The target is a bacterial peptidase S24/S26A/S26B/S26C domain-containing protein.

Target sequence: MLDSALYRGQHLFALRVQGNSMRGAGILDGDLAICTPRQYAQNGEIVVALIHGEEATVKRFFSHSDHVELRPENPDYAVMRYGFDEVLVQGRVVGIQRVMETG

Starting minibinder sequence: SKFAKKLVETVAQLAKTAQKIHKEKDIDVSKEDLDEALDFMQKYAKYFASTKSKKVQKSLAKYISNLAAFLKEVFEGQEELNEPLNFLISLS

Predicted starting complex, target first:
């Protein structure tokens, strides 16, 4: 659910989380990830990244001299390695929104 | 190639000039964020120059252009940066 135009980093945008790869970071399936737009990241930050221009994902970002790693926060999921050309950082996750059920 | 050398040199000189301006003037971006954005641009330019894939080069040019647009907004009014930033923005 990424529906906002991005400019100057003055707007937040939101993405619906699908899956459990970030469970160890307290980010659950169905959460709304609240993001600040950025096209760079510091190592260890949780980002929204676009893979191959097609698939958005939420992962911890690590840049190395010749590649990028997108690391899940869940031992059941593998670290993914990409070339710099394959991943576009779209934002940093700064919060989550979750509807809590009563009872 | 000659274009790839110009790209790498432009990004390197842009990084030096932007860091100098940031040190001397009140620019609305932290030093840490500026340094990381410039590091991404330099990495993209280096990989652009080292790959033979035109598809990869096209993606990297787009990524460089996006970062240049961000920097142009952040450094609005700093005319010394206009020419290199406009060149980089035009890559895509």
């Amino acid at each position: 659910m990424l529906d906002s135009a991005l400019y100057r980093g003055q707007h937040l945008f939101a993405l619906r989380v699908q899956g459990n790869s970030m469970r160890g970071a307290g980010i659950l399936d169905g959460d709304l990830a609240i993001c600040t737009p950025r096209q760079y990241a510091q190592n260890g930050e949780i980002v929204v990244a676009l893979i191959h221009g097609e698939e958005a994902t939420v992962k911890r970002f690590f840049s190395h001299s010749d590649h990028v790693e997108l690391r899940p926060e869940n031992p059941d999921y593998a670290v993914m390695r990409y070339g710099f050309d394959e991943v576009l950082v779209q934002g940093r996750v700064v919060g989550i929104q979750r509807v809590m059920e009563t009872g | 190639s000659k274009f790839a050398k110009k790209l790498v040199e432009t990004v390197a000189q842009l990084a030096k000039t932007a860091q100098k301006i940031h040190k001397e003037k009140d620019i609305d971006v932290s030093k840490e964020d500026l340094d990381e954005a410039l590091d991404f641009m330099q990495k993209y330019a280096k990989y652009f120059a080292s790959t033979k894939s035109k598809k990869v080069q096209k993606s990297l040019a787009k990524y460089i252009s996006n970062l240049a647009a961000f920097l142009k907004e952040v450094f609005e009014g700093q005319e010394e940066l206009n020419e290199p930033l406009n060149f980089l923005i035009s890559l895509s």

All structures, and the effect of every swap, were computed predictions rather than measurements.

## Mutant 1: E36A

E36, on the binder's second helix, lay against the target's Y40, A41 and Q42. Our model estimated that E36A greatly boosted binding, and this mutant became the reference, the design to build on and compare against. The alanine still touched Y40 and Q42 but no longer reached A41. A methyl group probably suited this spot better than a long acidic side chain, which is costly to pull out of water without a partner for its charge.

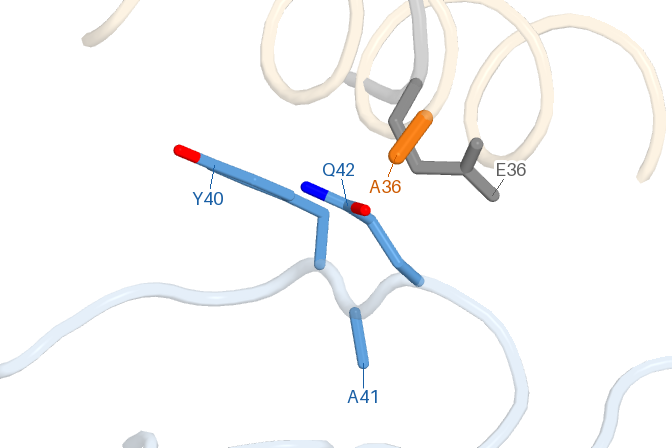
E36A beside target Y40, A41 and Q42, with the old side chain in gray, the new one in orange and target residues in blue. The close-ups each come from a single predicted structure, whose polar contacts are dashed; the text goes by what most predictions agree on, which may be fewer bonds.

## Mutant 2: Y44R

Two turns along the helix, binder Y44 rested on target F84. With Y44R, the binder was predicted to bind more tightly, and the swap joined the reference. Arginine kept the F84 contact and added hydrogen bonds to the target backbone at F84 and V87, which may explain the gain. Binder F40 also shifted, leaving target Q39 and A41 for V68 and F84.

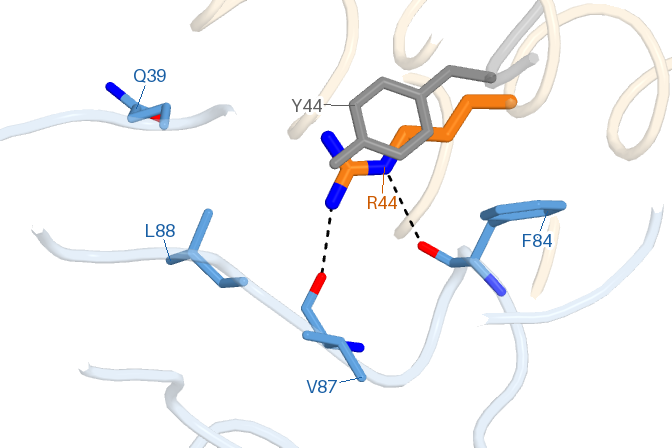
Y44R with target Q39, F84, V87 and L88.

## Mutant 3: Y63R and F70M

On the binder's third helix, Y63 touched target D85 and L88, while F70 met target Y40. Adopting Y63R and F70M was expected to leave the target much more weakly held, so neither was kept. R63 retained only L88, and M70 still reached Y40. Binder S59 gained a hydrogen bond to the D85 backbone, but binder N66 and L67 lost target Q39 and Y40, respectively. Flexible chains may have replaced the flat rings poorly, though neither swap was tested alone.

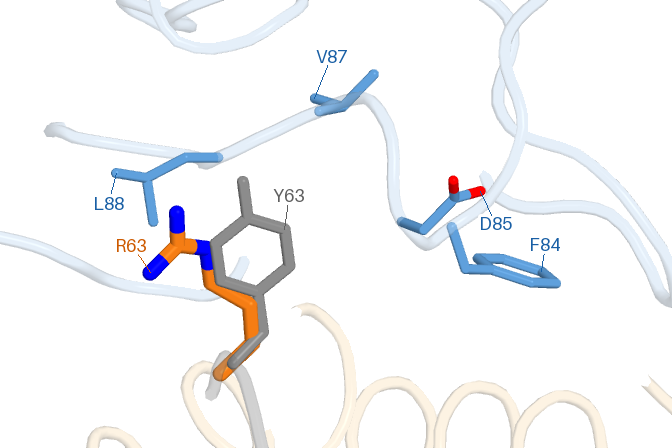
Y63R with target F84, D85, V87 and L88.

## Mutant 4: A37G

Binder A37 tucked its methyl group against target Y40. Introducing A37G lowered the predicted affinity, and alanine stayed. Glycine hardly reached the ring, and binder N66 lost its hydrogen bond to target Q39. The swap probably cost a snug contact, and glycine also tends to destabilize helices.

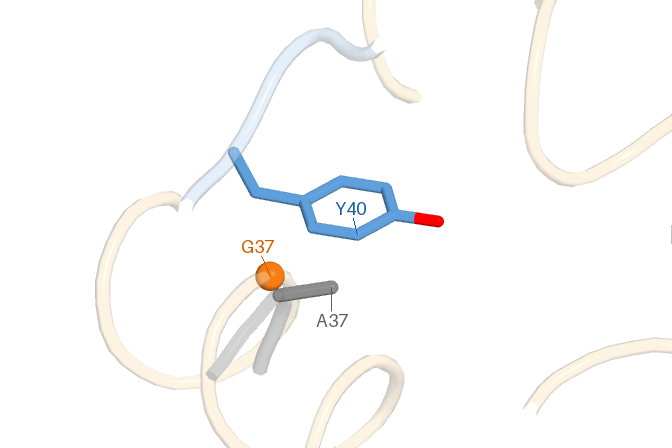
A37G next to target Y40.

## Mutant 5: A36V and R44Q

Binder A36 touched target Q42, while R44 hydrogen-bonded to the target backbone at F84 and V87. The computed verdict on A36V with R44Q was a large setback, and both were dropped. Valine still touched Q42, but glutamine found no stable contact, and binder N66 let go of target Q39. Losing arginine's reach is a plausible cause, although valine's branched shape, less comfortable in a helix, could also have contributed.

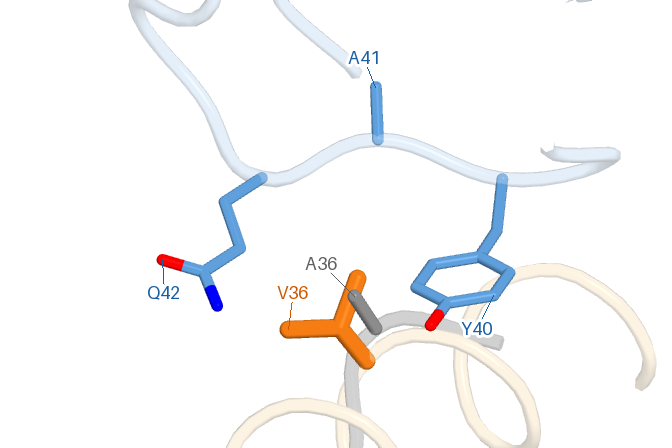
A36V with target Y40, A41 and Q42.

## Mutant 6: S59F and F70Y

On the third helix, binder S59 sat against target D85, and F70 against target Y40. In the variant with S59F and F70Y, the modelled hold on the target was stronger, and both entered the reference. F59 offered D85 a broader surface, while Y70 kept its ring contact and added a hydrogen bond to Y40. Either could have helped.

The second helix adjusted too. Binder A36 regained target Y40, binder F40 moved back to target Q39 and A41, and binder R44 lost its hydrogen bond to target F84.

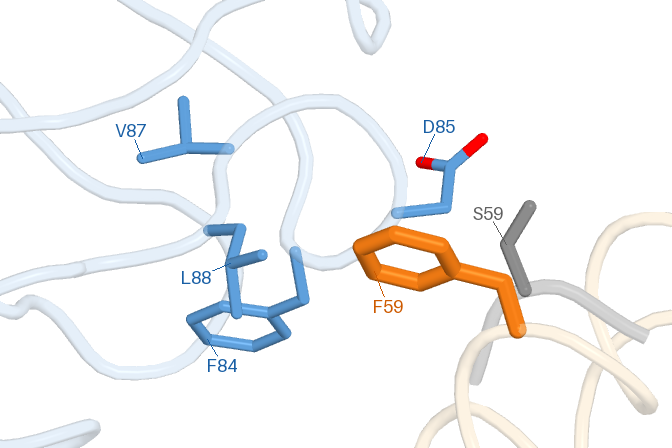
S59F with target F84, D85, V87 and L88.

## Mutant 7: K43N

Binder K43 leaned on target F84 and hydrogen-bonded to target S63 and the backbone of H64. Our model estimated that K43N left binding about the same, so the reference kept lysine. Asparagine held only the F84 contact. The lost bonds apparently added little, perhaps because water could satisfy the same groups.

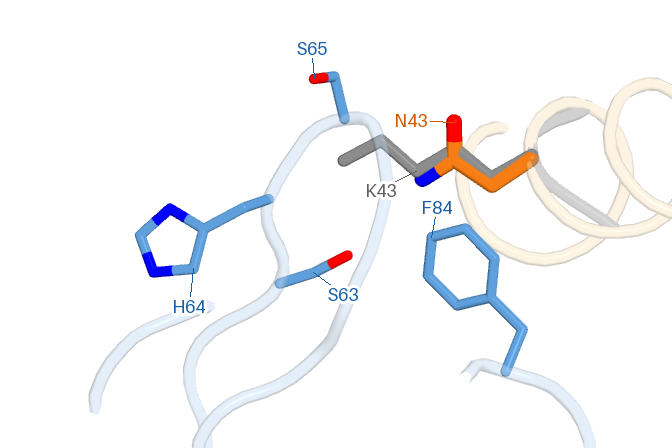
K43N with target S63, H64, S65 and F84.

## Mutant 8: L60Q

Binder L60, on the third helix, nestled against target F84 and D85. With L60Q, the binder was predicted to bind far more loosely, and leucine stayed. Glutamine only grazed those residues, and binder Y63 lost its hydrogen bond to the backbone of target Q39. The two side chains are similar in size, which suggests that leucine's hydrophobic surface was what mattered beside F84.

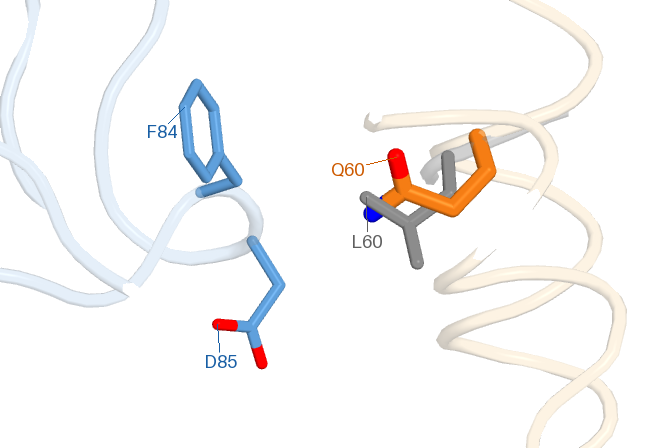
L60Q beside target F84 and D85.

## Mutant 9: L67F

Binder L67 fitted against target Q39 and Y40. Adopting L67F was expected to weaken the hold sharply, so it was set aside. The new ring touched the same two residues, but binder F40 lost target Q39, A41 and V89 while picking up F84. The bulkier side chain probably crowded F40 out of place, and extra contacts from binder K43 and R44 did not compensate.

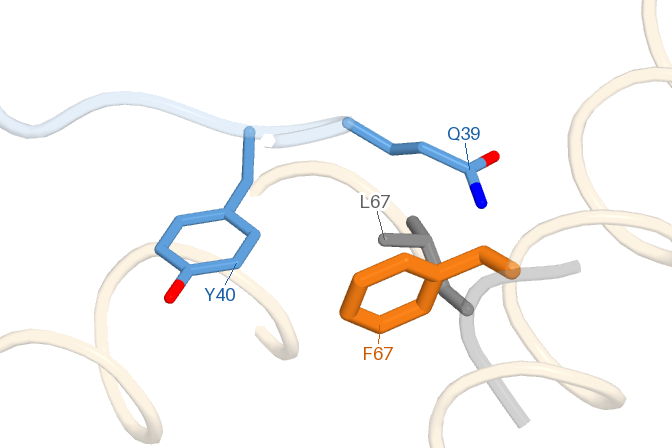
L67F beside target Q39 and Y40.

## Mutant 10: R44Y and Y63F

Binder R44 now simply rested on target F84. Binder Y63 touched target Q39 and L88 and hydrogen-bonded to the backbone of Q39 and V89. Introducing R44Y and Y63F greatly lowered the predicted affinity, and neither was kept.

Y44 still met F84, but F63, lacking a hydroxyl, lost both bonds and touched only L88. Binder L60 also slipped off F84. Both swaps may have hurt, since tyrosine had already fared worse than arginine at position 44.

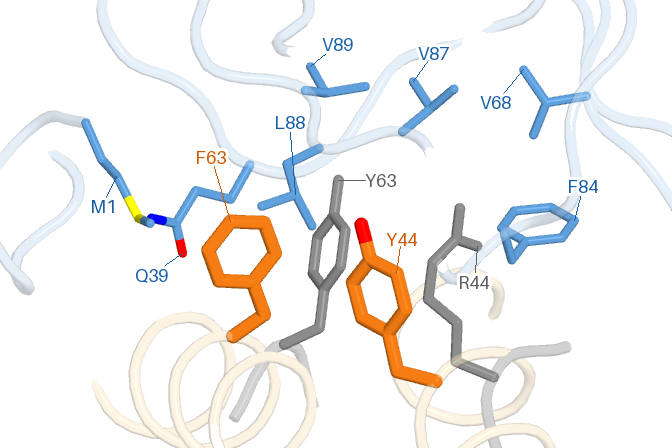
R44Y and Y63F among target residues including Q39, F84, L88 and V89.

## Mutant 11: F59A

Binder F59 laid its ring against target D85. The computed verdict on F59A was a setback, and phenylalanine stayed. Alanine scarcely reached D85, and binder Y47 lost its contact with that residue as well. This suggests that the ring supplied useful packing, even against an acidic partner.

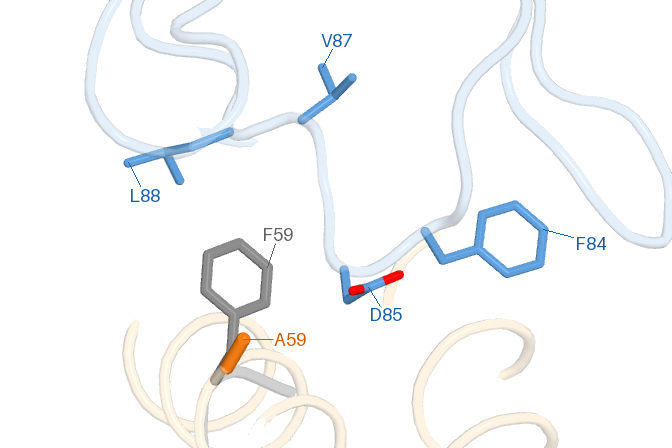
F59A with target F84, D85, V87 and L88.

## Mutant 12: D28E and L67K

Binder D28 sat in a loop with no consistent target contact, whereas L67 touched target Q39 and Y40. In the variant with D28E and L67K, the modelled hold was far weaker, and both were discarded. The binder could not be placed reliably, so its new contacts were unknown. Burying a charge at position 67 seems a likelier cause than the mild loop change, but the two were not separated.

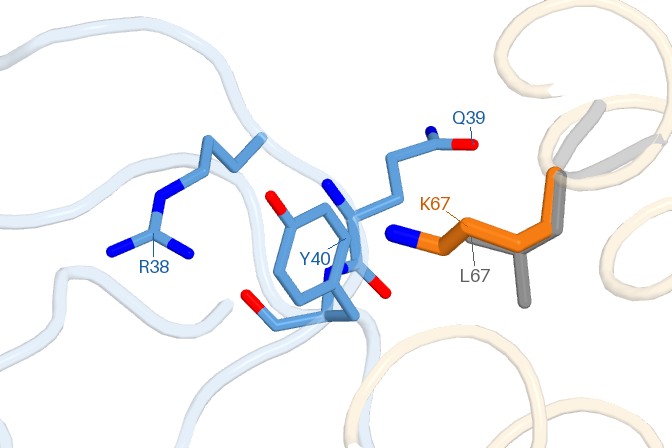
L67K, with the variant laid onto the reference's pose, beside target R38, Q39 and Y40.

## Mutant 13: D33N

Binder D33 formed a salt bridge with target R38, hydrogen-bonded to Q42 and touched Y40, but also sat near the target's negatively charged E45. Our model estimated that D33N made little difference to binding, and aspartate stayed. Asparagine hydrogen-bonded to R38 and Q42 and still touched Y40. Relief from the repulsion with E45 may have offset the lost salt bridge.

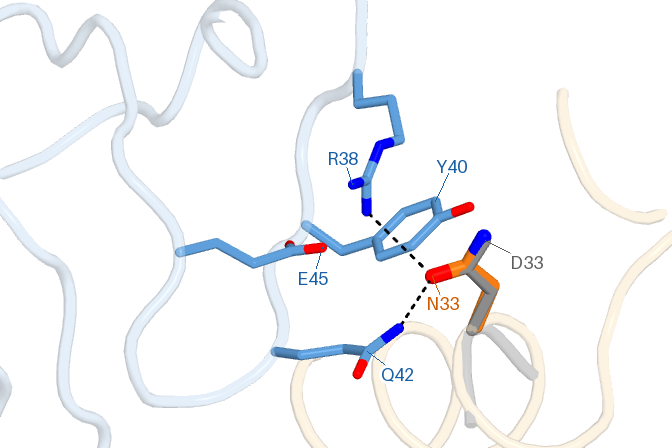
D33N with target R38, Y40, Q42 and E45.

## Mutant 14: Y47K and V56T

Binder Y47 lay across target F84 and D85, and binder V56 also touched D85. With Y47K and V56T, the binder was predicted to bind much like the reference, which stayed as it was. Lysine only brushed F84, while threonine kept the D85 contact and added a hydrogen bond to it. Either both positions were tolerant, or a loss and a gain cancelled.

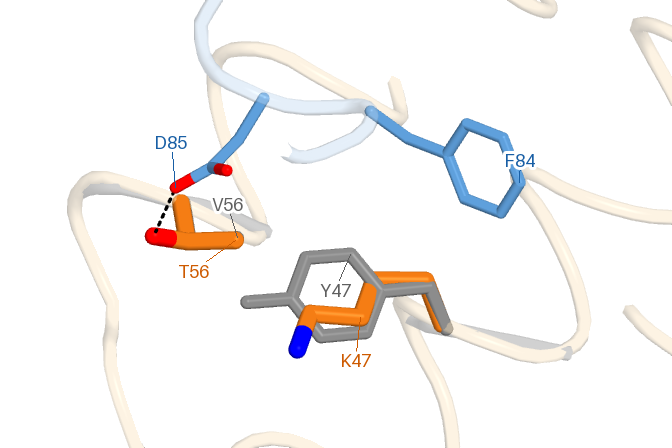
Y47K and V56T beside target F84 and D85.

## Mutant 15: Y63F and Y70F

Binder Y63 hydrogen-bonded to the target backbone at Q39 and V89, and binder Y70 to target Y40. Adopting Y63F and Y70F was expected to leave the target more weakly held, so both tyrosines stayed. The rings still touched target L88 and Y40, respectively, but the hydrogen bonds were gone. Since only the hydroxyls were removed, at least one of them probably mattered.

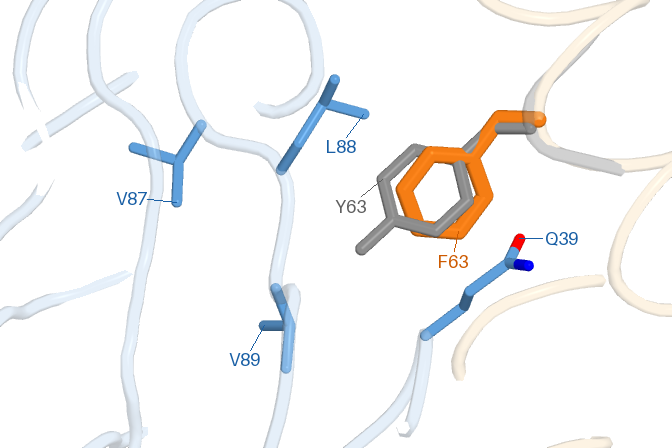
Y63F with target Q39, V87, L88 and V89.

## Mutant 16: D33K and A36F

Binder D33 paired with target R38, and binder A36 sat close against target Y40 and Q42. Introducing D33K and A36F sharply lowered the predicted affinity, and neither was kept. No trustworthy arrangement of the complex emerged, so contacts could not explain the result. Lysine may have repelled R38, and phenylalanine may have been too large for alanine's space.

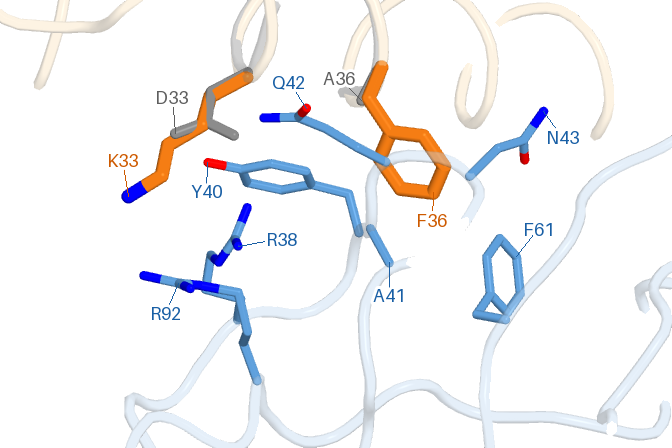
D33K and A36F, laid onto the reference's pose, near target residues including R38, Y40, A41 and Q42.

## Mutant 17: D35E

Binder D35, on the second helix, made no lasting contact with the target. The computed verdict on D35E was a neutral change, and the reference stood. Glutamate made no lasting contact either, so lengthening this side chain while keeping its charge probably left the interface alone.

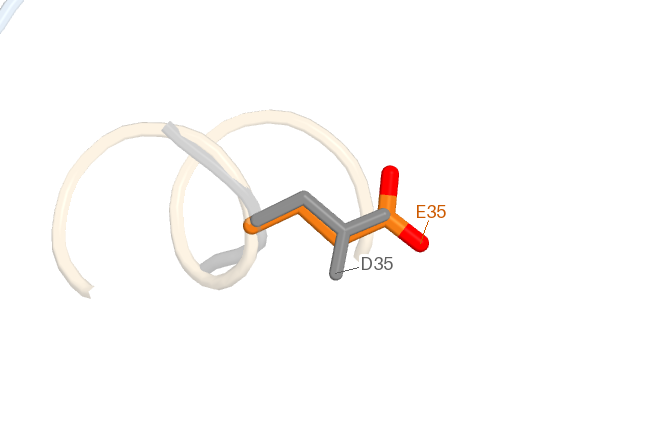
D35E, with no target residue close enough to be drawn.

## What this target wants from a binder

The best design overall was mutant 6, which carried E36A, Y44R, S59F and F70Y and was predicted to bind far better than the start.

Final sequence: SKFAKKLVETVAQLAKTAQKIHKEKDIDVSKEDLDAALDFMQKRAKYFASTKSKKVQKFLAKYISNLAAYLKEVFEGQEELNEPLNFLISLS

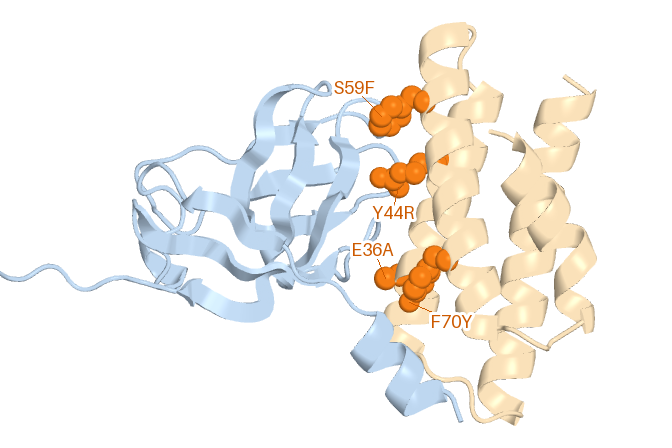
The final complex, with the target in pale blue, the binder in pale orange and side chains that differ from the start as orange spheres.

The predictions favor two helices covering two patches of the target. Around target Q39 and Y40, they favor close fit: alanines at binder positions 36 and 37, and a leucine at 67 that leaves room for binder F40. Tyrosines are preferred at 63 and 70, where they combine ring packing with hydrogen bonds, although their separate contributions were not resolved. Position 33 accepts aspartate or asparagine facing target R38.

Around target F84 and D85, the predictions favor a hydrophobic leucine at binder position 60, a large ring at 59, and arginine over tyrosine at 44. Binder positions 35 and 43 tolerated the swaps tried, as did 47 and 56 when changed together.

They argue against glutamate at binder position 36, glycine at 37, a polar residue at 60 and extra bulk at 67. On the weaker evidence of paired swaps, they also discourage a positive charge at 33 or 67, larger hydrophobic residues at 36, and flexible chains in place of the rings at 63 and 70.